# A helical minibinder against Tae4

Our target was Tae4, a type VI secretion system amidase effector: MKPGYLMLKSNHYSSEFTNPSYVSSEKLYNEIGYDINDLIKQNAGYANTCATRMSLALIKSGVNFDGRLKIKDGTYKNRFVEPGAKLLADQLIKPTVFGRPLMFNRPSTVPTELKDKKGVVFFWKIDGYDGGHIDLIESSTSTFLCNSHCYFACKEVWFWALS

Our starting binder had 84 residues: NLTLEEKERKVLDHVLEEVRLVKKAIGKDKEKIEEVLKIIEKSKTLEEGLKRLSEYKKKVEGGKSRILKILYSLFMDQVFNFKN

A model of the two together, with the target as the first chain:
Amino acid sequence: MKPGYLMLKSNHYSSEFTNPSYVSSEKLYNEIGYDINDLIKQNAGYANTCATRMSLALIKSGVNFDGRLKIKDGTYKNRFVEPGAKLLADQLIKPTVFGRPLMFNRPSTVPTELKDKKGVVFFWKIDGYDGGHIDLIESSTSTFLCNSHCYFACKEVWFWALS
Amino acid sequence: NLTLEEKERKVLDHVLEEVRLVKKAIGKDKEKIEEVLKIIEKSKTLEEGLKRLSEYKKKVEGGKSRILKILYSLFMDQVFNFKN
């Protein structure tokens, strides 16, 4: 089941501090019952928050999926977020969640292929960083705008269109 | 209105705050994290900081240091949005 784009966007906290939808990593984790310092001590990977931000936005938009971190407090207590971007993308591929995305092995083609589209984007094997990023993306006039960041310098881009 | 240079400094300072959060939480790797802080503090632009951090990351543990990959990704989060 796919939510509408605007519904998902209204629930998505940007990690870009000058964005009007910015929410700090500390506030993000406090909302779901965690102290980010404790999480980072357990696993430094928690400093990367893009998948947690997308997980929470999806949960708030009524999307069901599996994740590794239980929400301990707030409205969505006992639901699970997935802090790993690749693992969250793997959940979205499931037919019961979003289904198969458009997949691009040549990211240079993405601006043409995604013109006038909006939805969820996953950047995999980002140049200089051997990992992923999951975010919202939309065309705004003649450019692409992610809610936090777009990483077109990568090996793969996965895209799920939303209405 | 802020100049381009002033806007970049604000972003660099924000990244410094995020890296300091990691340093506070982690009881190890302090020398690597301190070098990252030094790189960002001395950088005048986001591109300079990204280049220097990438170079440092590549030479430490053959480019496989997990903490440096994480800190590099925090910096990447800010660089792209600034350019857009």

Let's look at the site. The binder's helix 1 lay against the target's Phe17 and a helical patch around Ile40. Helix 4 ran past the target's Ala44, Ala47 and Asn48 toward loops bearing Tyr129, His149 and Tyr151. Every structure and binding effect here was computed, and none was measured.

## The contacts of helices 1 and 4

Trial 1 was F80Y, at a binder phenylalanine that packed on the target's His149. Interaction with the target was predicted to be essentially unaffected. The tyrosine rested on the target's Tyr151 instead, suggesting that either ring could serve here. The starting design remained the running best.

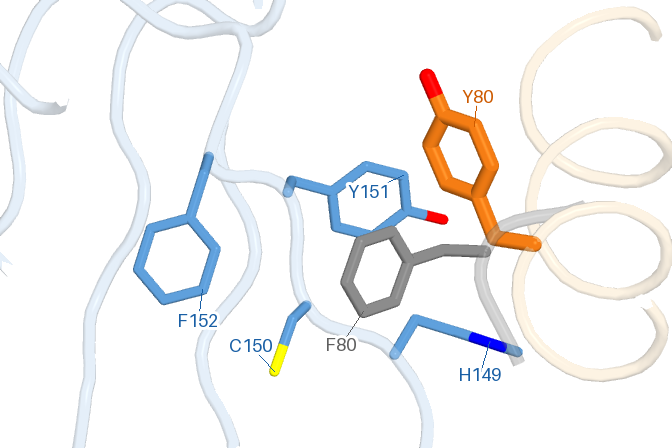
F80Y near the target's His149 and Tyr151, with the old side chain gray, the new one orange and target residues blue. These views use one predicted model apiece and draw its polar contacts as dashes; the text follows the consensus of the predictions, so the two can differ.

Trial 2 was V22H+Q78V. The binder's Val22 touched the target's Ile40, while Gln78 hydrogen-bonded to the backbone of the target's Ser15. In predicted binding, this variant was far inferior to the running best. It could not be placed reliably. A polar ring may suit Ile40 poorly, and valine has no side-chain hydrogen bond to offer, but we cannot separate the two effects.

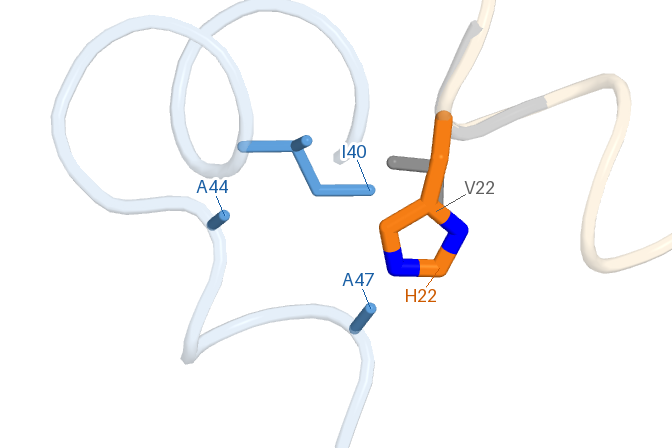
V22H, laid onto the earlier pose, near the target's Ile40, Ala44 and Ala47.

Trial 3, I70H, replaced a binder isoleucine that sat against the target's Ala44. This yielded a binder expected to grip less firmly. Its position on the target was uncertain, but alanine's small, nonpolar surface plausibly prefers an aliphatic partner to a polar ring.

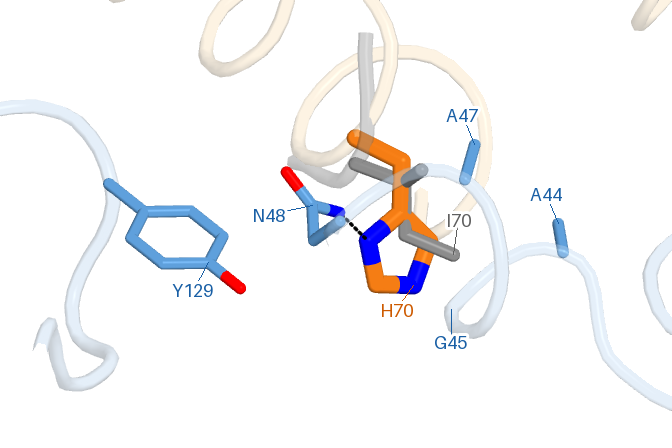
I70H near the target's Ala44, Gly45 and Ala47.

Trial 4, I70F+S73N, changed that same isoleucine along with the binder's Ser73, which hydrogen-bonded to the target's Asn48 and packed on Tyr129. The computed call: binding was sharply down. No dependable arrangement emerged. Both replacements were bulkier, so either might have crowded this stretch.

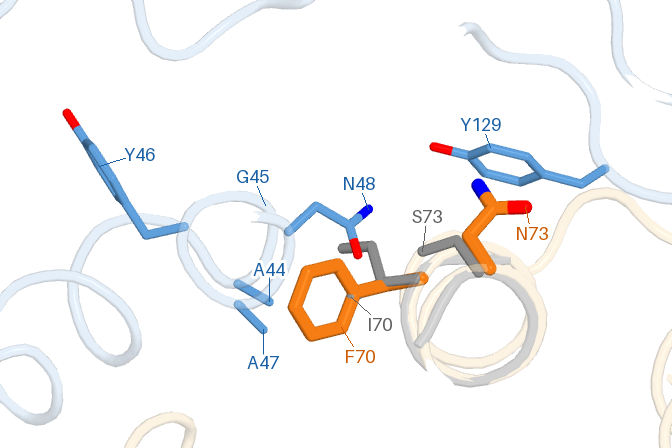
I70F+S73N, laid onto the earlier pose, near the target's Ala44, Asn48 and Tyr129.

Trial 5, Q78W, replaced the binder glutamine that bonded to the target's Ser15 backbone. The variant was predicted to bind worse, and its placement was doubtful. A rigid indole probably could not reproduce the reach of a slender amide.

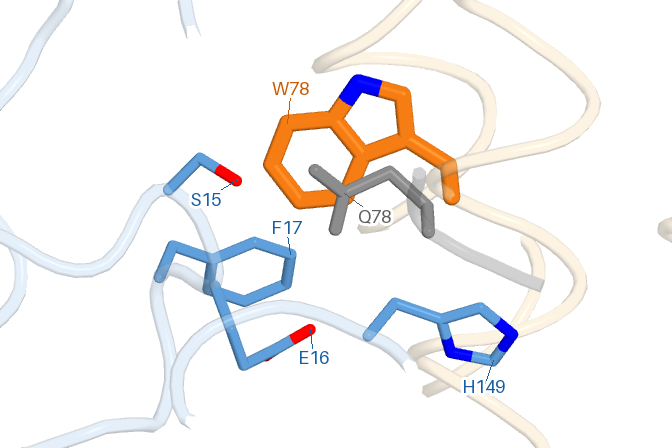
Q78W near the target's Ser15, Glu16 and Phe17.

Trial 6 was M76Q, where the binder's methionine lay on the target's Tyr151. Interaction was disfavored in the prediction, with no trustworthy geometry to inspect. Glutamine is about as long as methionine, so its polarity was the likelier problem beside an aromatic ring.

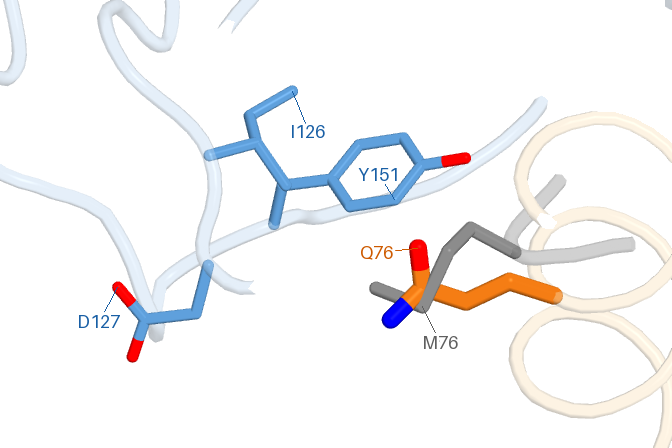
M76Q near the target's Ile126, Asp127 and Tyr151.

Trial 7 was I26V+I70D. The binder's Ile26 touched the target's Ile40 and Ala44, and Ile70 also met Ala44. As a predicted binder, the variant fell far below the running best, and it found no convincing position. Burying a charge against alanine would be costly, though the shorter valine may have contributed. We still held the starting design.

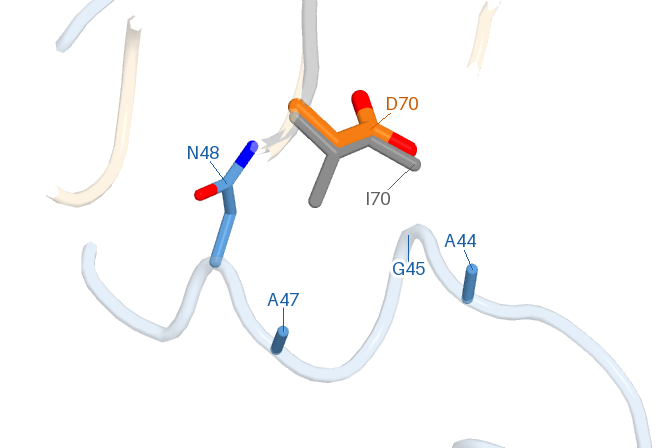
I70D, laid onto the earlier pose, near the target's Ala44, Gly45 and Ala47.

## Helices 1 and 3

Trial 8 was H14F+K57M. The binder's His14 packed on the target's Phe17, and Lys57 hydrogen-bonded to the backbone of the target's Gly128. This yielded a binder expected to grip much more firmly, and it became the running best. Phe14 met both Phe17 and Tyr22 of the target, while Met57 rested on Gly128. The binder's Asn81 lost its packing on the target's Glu16. A fuller aromatic cluster is an attractive explanation, but neither mutation was tested alone.

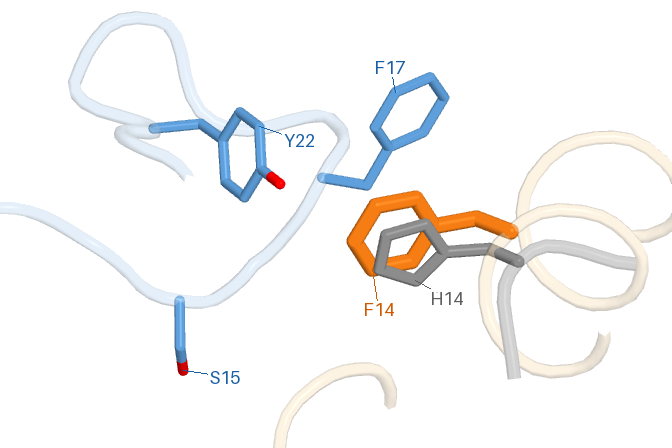
H14F near the target's Ser15, Phe17 and Tyr22.

Trial 9 was L50S. In the running best, the binder's Leu50 packed on the target's His149. The prediction here: binding was steeply down. Serine kept no steady contact, presumably being too short and polar to cover the histidine ring.

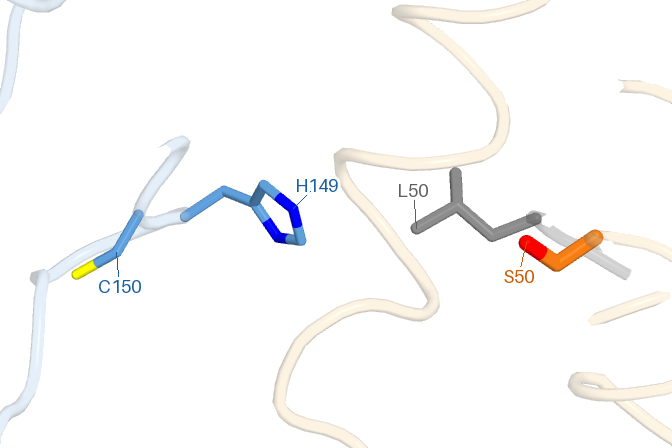
L50S near the target's His149 and Cys150.

## The binder's tail and its neighbors

Trial 10 was Q78R+N81K. The binder's Gln78 now bonded to the backbones of the target's Ser15 and Phe17, while Asn81 only grazed Glu16, Thr141 and Ser142. The variant was predicted to bind far worse. Arg78 bonded to and packed on Ser15 but missed Phe17. Lys81 packed on Glu16 and formed a salt bridge with the target's Asp135. That charge pair apparently did not offset the costs, which may have included the lost backbone bond.

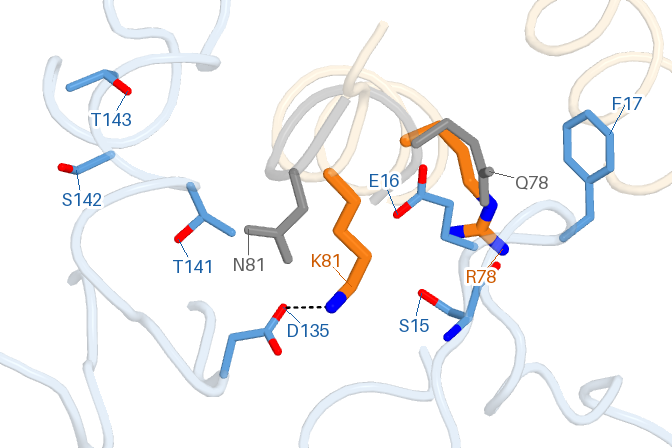
Q78R+N81K near the target's Ser15, Glu16, Phe17 and Asp135.

Trial 11, M76Y+N81Y, changed the same lightly engaged asparagine and the binder's Met76, which touched the target's Cys150 and Tyr151. Computed interaction was strongly disfavored. The binder shifted: Tyr76 kept only Tyr151, while Tyr81 packed on the target's Glu16, Ser148 and His149 and bonded to Asn19. The binder's Gln78 also lost its bond to Phe17. Perhaps the added bulk made new contacts at the expense of better ones.

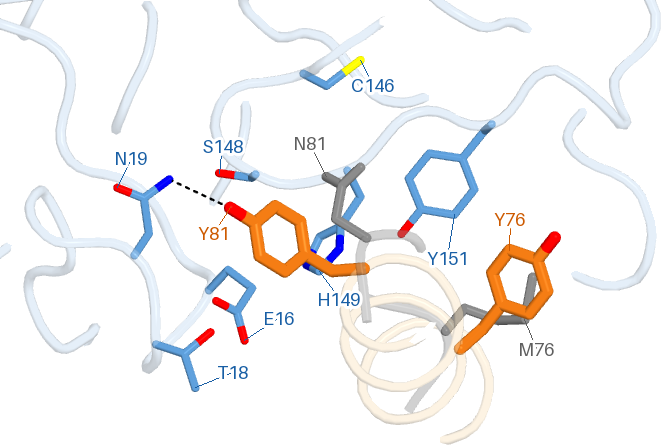
M76Y+N81Y, with the old binder laid onto the new pose, near the target's Glu16, Asn19, His149 and Tyr151.

Trial 12 was L50W+K83H. The binder's Leu50 lay on the target's His149, and Lys83 just brushed the target's Ser142. For binding, the pair presumably made the design much inferior to the running best. Neither new residue held a lasting contact. Tryptophan may have been too large for leucine's place, though the tail mutation clouds that inference.

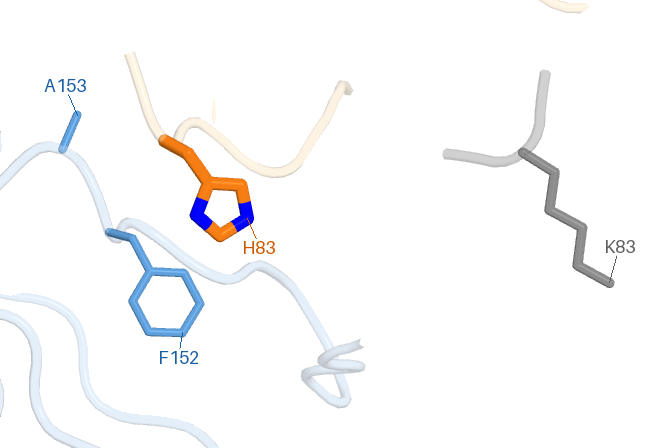
K83H, with the old binder laid onto the new pose, near the target's Phe152 and Ala153.

## Around the target's His149, Tyr22 and Asn48

Trial 13, L50Q, replaced the leucine against the target's His149 on its own. This yielded a far weaker predicted grip. Glutamine did not stay on the target, although the binder's Phe80 picked up the target's Cys150. Length without leucine's nonpolar shape seemed insufficient.

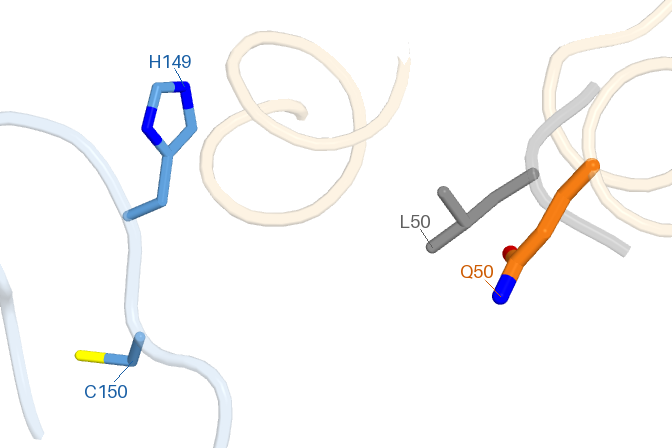
L50Q near the target's His149 and Cys150.

Trial 14 was F14Y+S73A. The binder's Phe14 packed on the target's Phe17 and Tyr22, and Ser73 bonded to Asn48 and touched Tyr129. The computed call: binding was flat, so the running best stood. Tyr14 kept both aromatic partners and added a hydrogen bond to Tyr22. Ala73 kept Tyr129 but lost Asn48, which bonded to the backbone of the binder's Ile70 instead. The binder's Asn81 also reached the target's His149. Both mutations may have been neutral, or they may have cancelled.

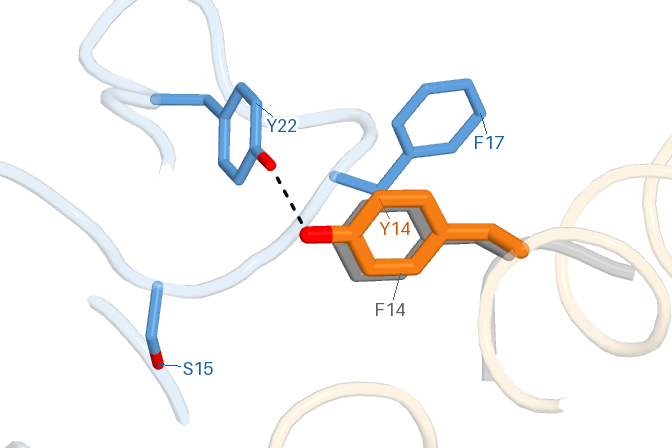
F14Y near the target's Ser15, Phe17 and Tyr22.

Trial 15 was L50Q+M76I, changing the binder residues that packed on the target's His149 and on Cys150 and Tyr151, respectively. The variant was expected to bind far worse. Gln50 again lacked a steady contact. Ile76 packed on Tyr151 and bonded to it through its backbone, but lost Cys150. Elsewhere, the binder's Ile26 and Phe80 gained packing, while Gln78 lost its bond to Phe17. L50Q had already fared badly alone, so we learned little about isoleucine.

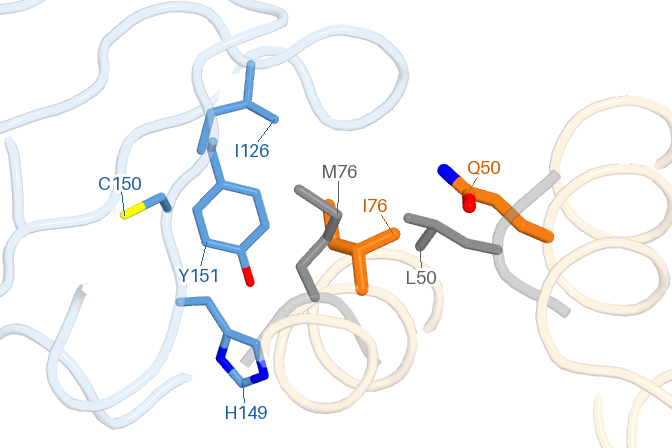
L50Q+M76I near the target's His149, Cys150 and Tyr151.

Trial 16 was L74K, at a binder leucine resting on the target's Ala47. Modelled interaction was heavily disfavored. Lysine still packed on Ala47 and even bonded to its backbone, but the binder's Ile70 lost touch with the target's Gly45. One hydrogen bond probably could not pay for bringing a charge into this nonpolar patch.

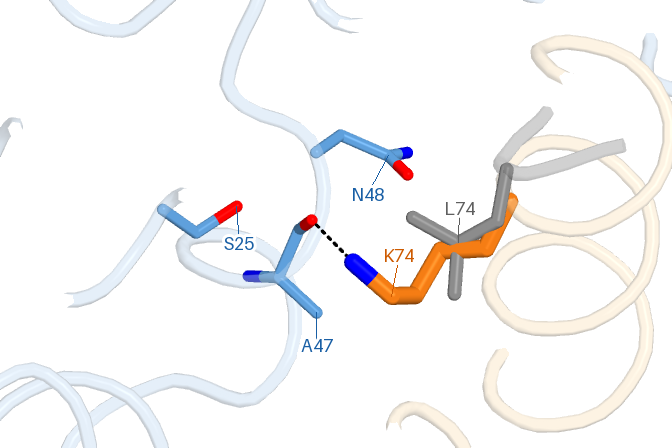
L74K near the target's Ser25, Ala47 and Asn48.

Trial 17 was D77Q. The binder's Asp77 hydrogen-bonded to the target's Tyr151 through both side chain and backbone. In predicted binding, the variant was superior and became the running best. Gln77 kept the backbone bond, while its side chain bonded to the target's Asn48. The binder's Tyr72 gained a bond to the target's His149 and Asn81 gained bonds to Glu16, although Met57 left Gly128. The longer, neutral amide likely reached Asn48 more easily and cost less to bury.

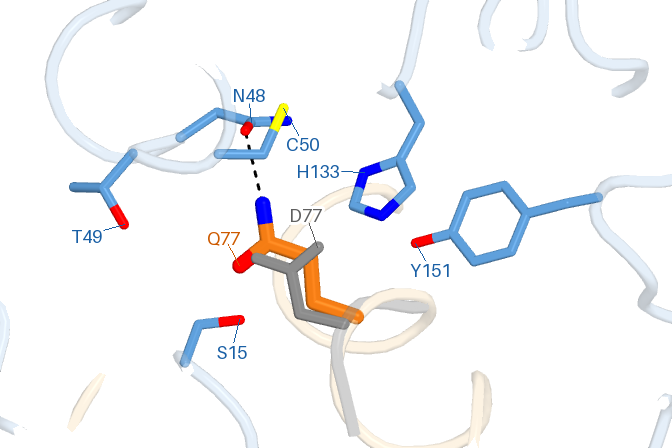
D77Q near the target's Ser15, Asn48 and Tyr151.

Trial 18, L50V, shortened the binder leucine on the target's His149. This yielded a binder expected to grip less firmly, and it was not kept. Valine made no stable contact. The binder's Tyr72, Met76 and Val79 lost interactions with the target's His149, Tyr151 and Leu145, respectively, while Met57 regained Gly128 and Gln77 bonded to Ser15. Being nonpolar was apparently not enough without leucine's reach.

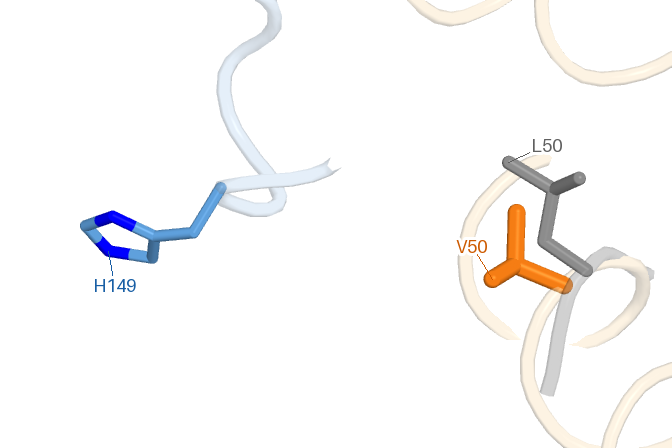
L50V near the target's His149.

## The interface as a whole

The best design carried H14F+K57M+D77Q: NLTLEEKERKVLDFVLEEVRLVKKAIGKDKEKIEEVLKIIEKSKTLEEGLKRLSEYMKKVEGGKSRILKILYSLFMQQVFNFKN

Its interface was modelled with confidence, and its predicted binding was far better than that of the start.

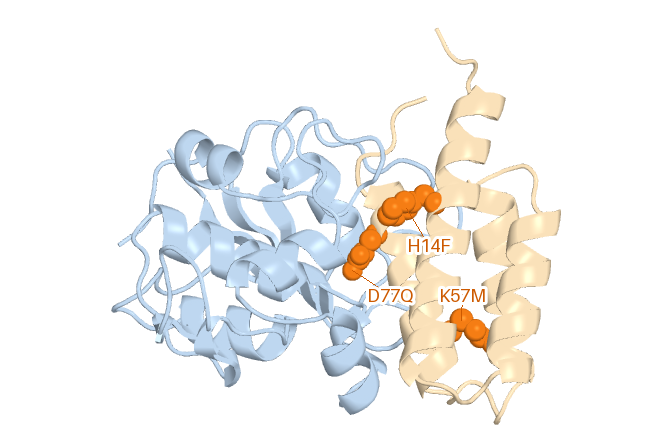
The whole final complex, with the target pale blue, the binder pale orange and side chains differing from the start as orange spheres.

So what did this target want? The predictions favored an aromatic ring at binder position 14, against the target's Phe17 and Tyr22, though phenylalanine arrived together with Met57 and cannot take sole credit. They favored Leu50 on the target's His149, aliphatic Ile70 and Leu74 over Ala44 and Ala47, and Met76 along Cys150 and Tyr151. At binder position 80, phenylalanine and tyrosine did about equally well when compared in the starting design.

For the polar contacts, they favored glutamine at binder position 77, reaching the target's Asn48, and at 78, bonding to the backbones of Ser15 and Phe17.

They argued against replacing Leu50 with anything shorter or more polar, against polar or charged side chains at binder positions 70, 74 and 76, and against tryptophan at 78. And a new salt bridge or hydrogen bond was no guarantee of better predicted binding when established contacts were lost along the way.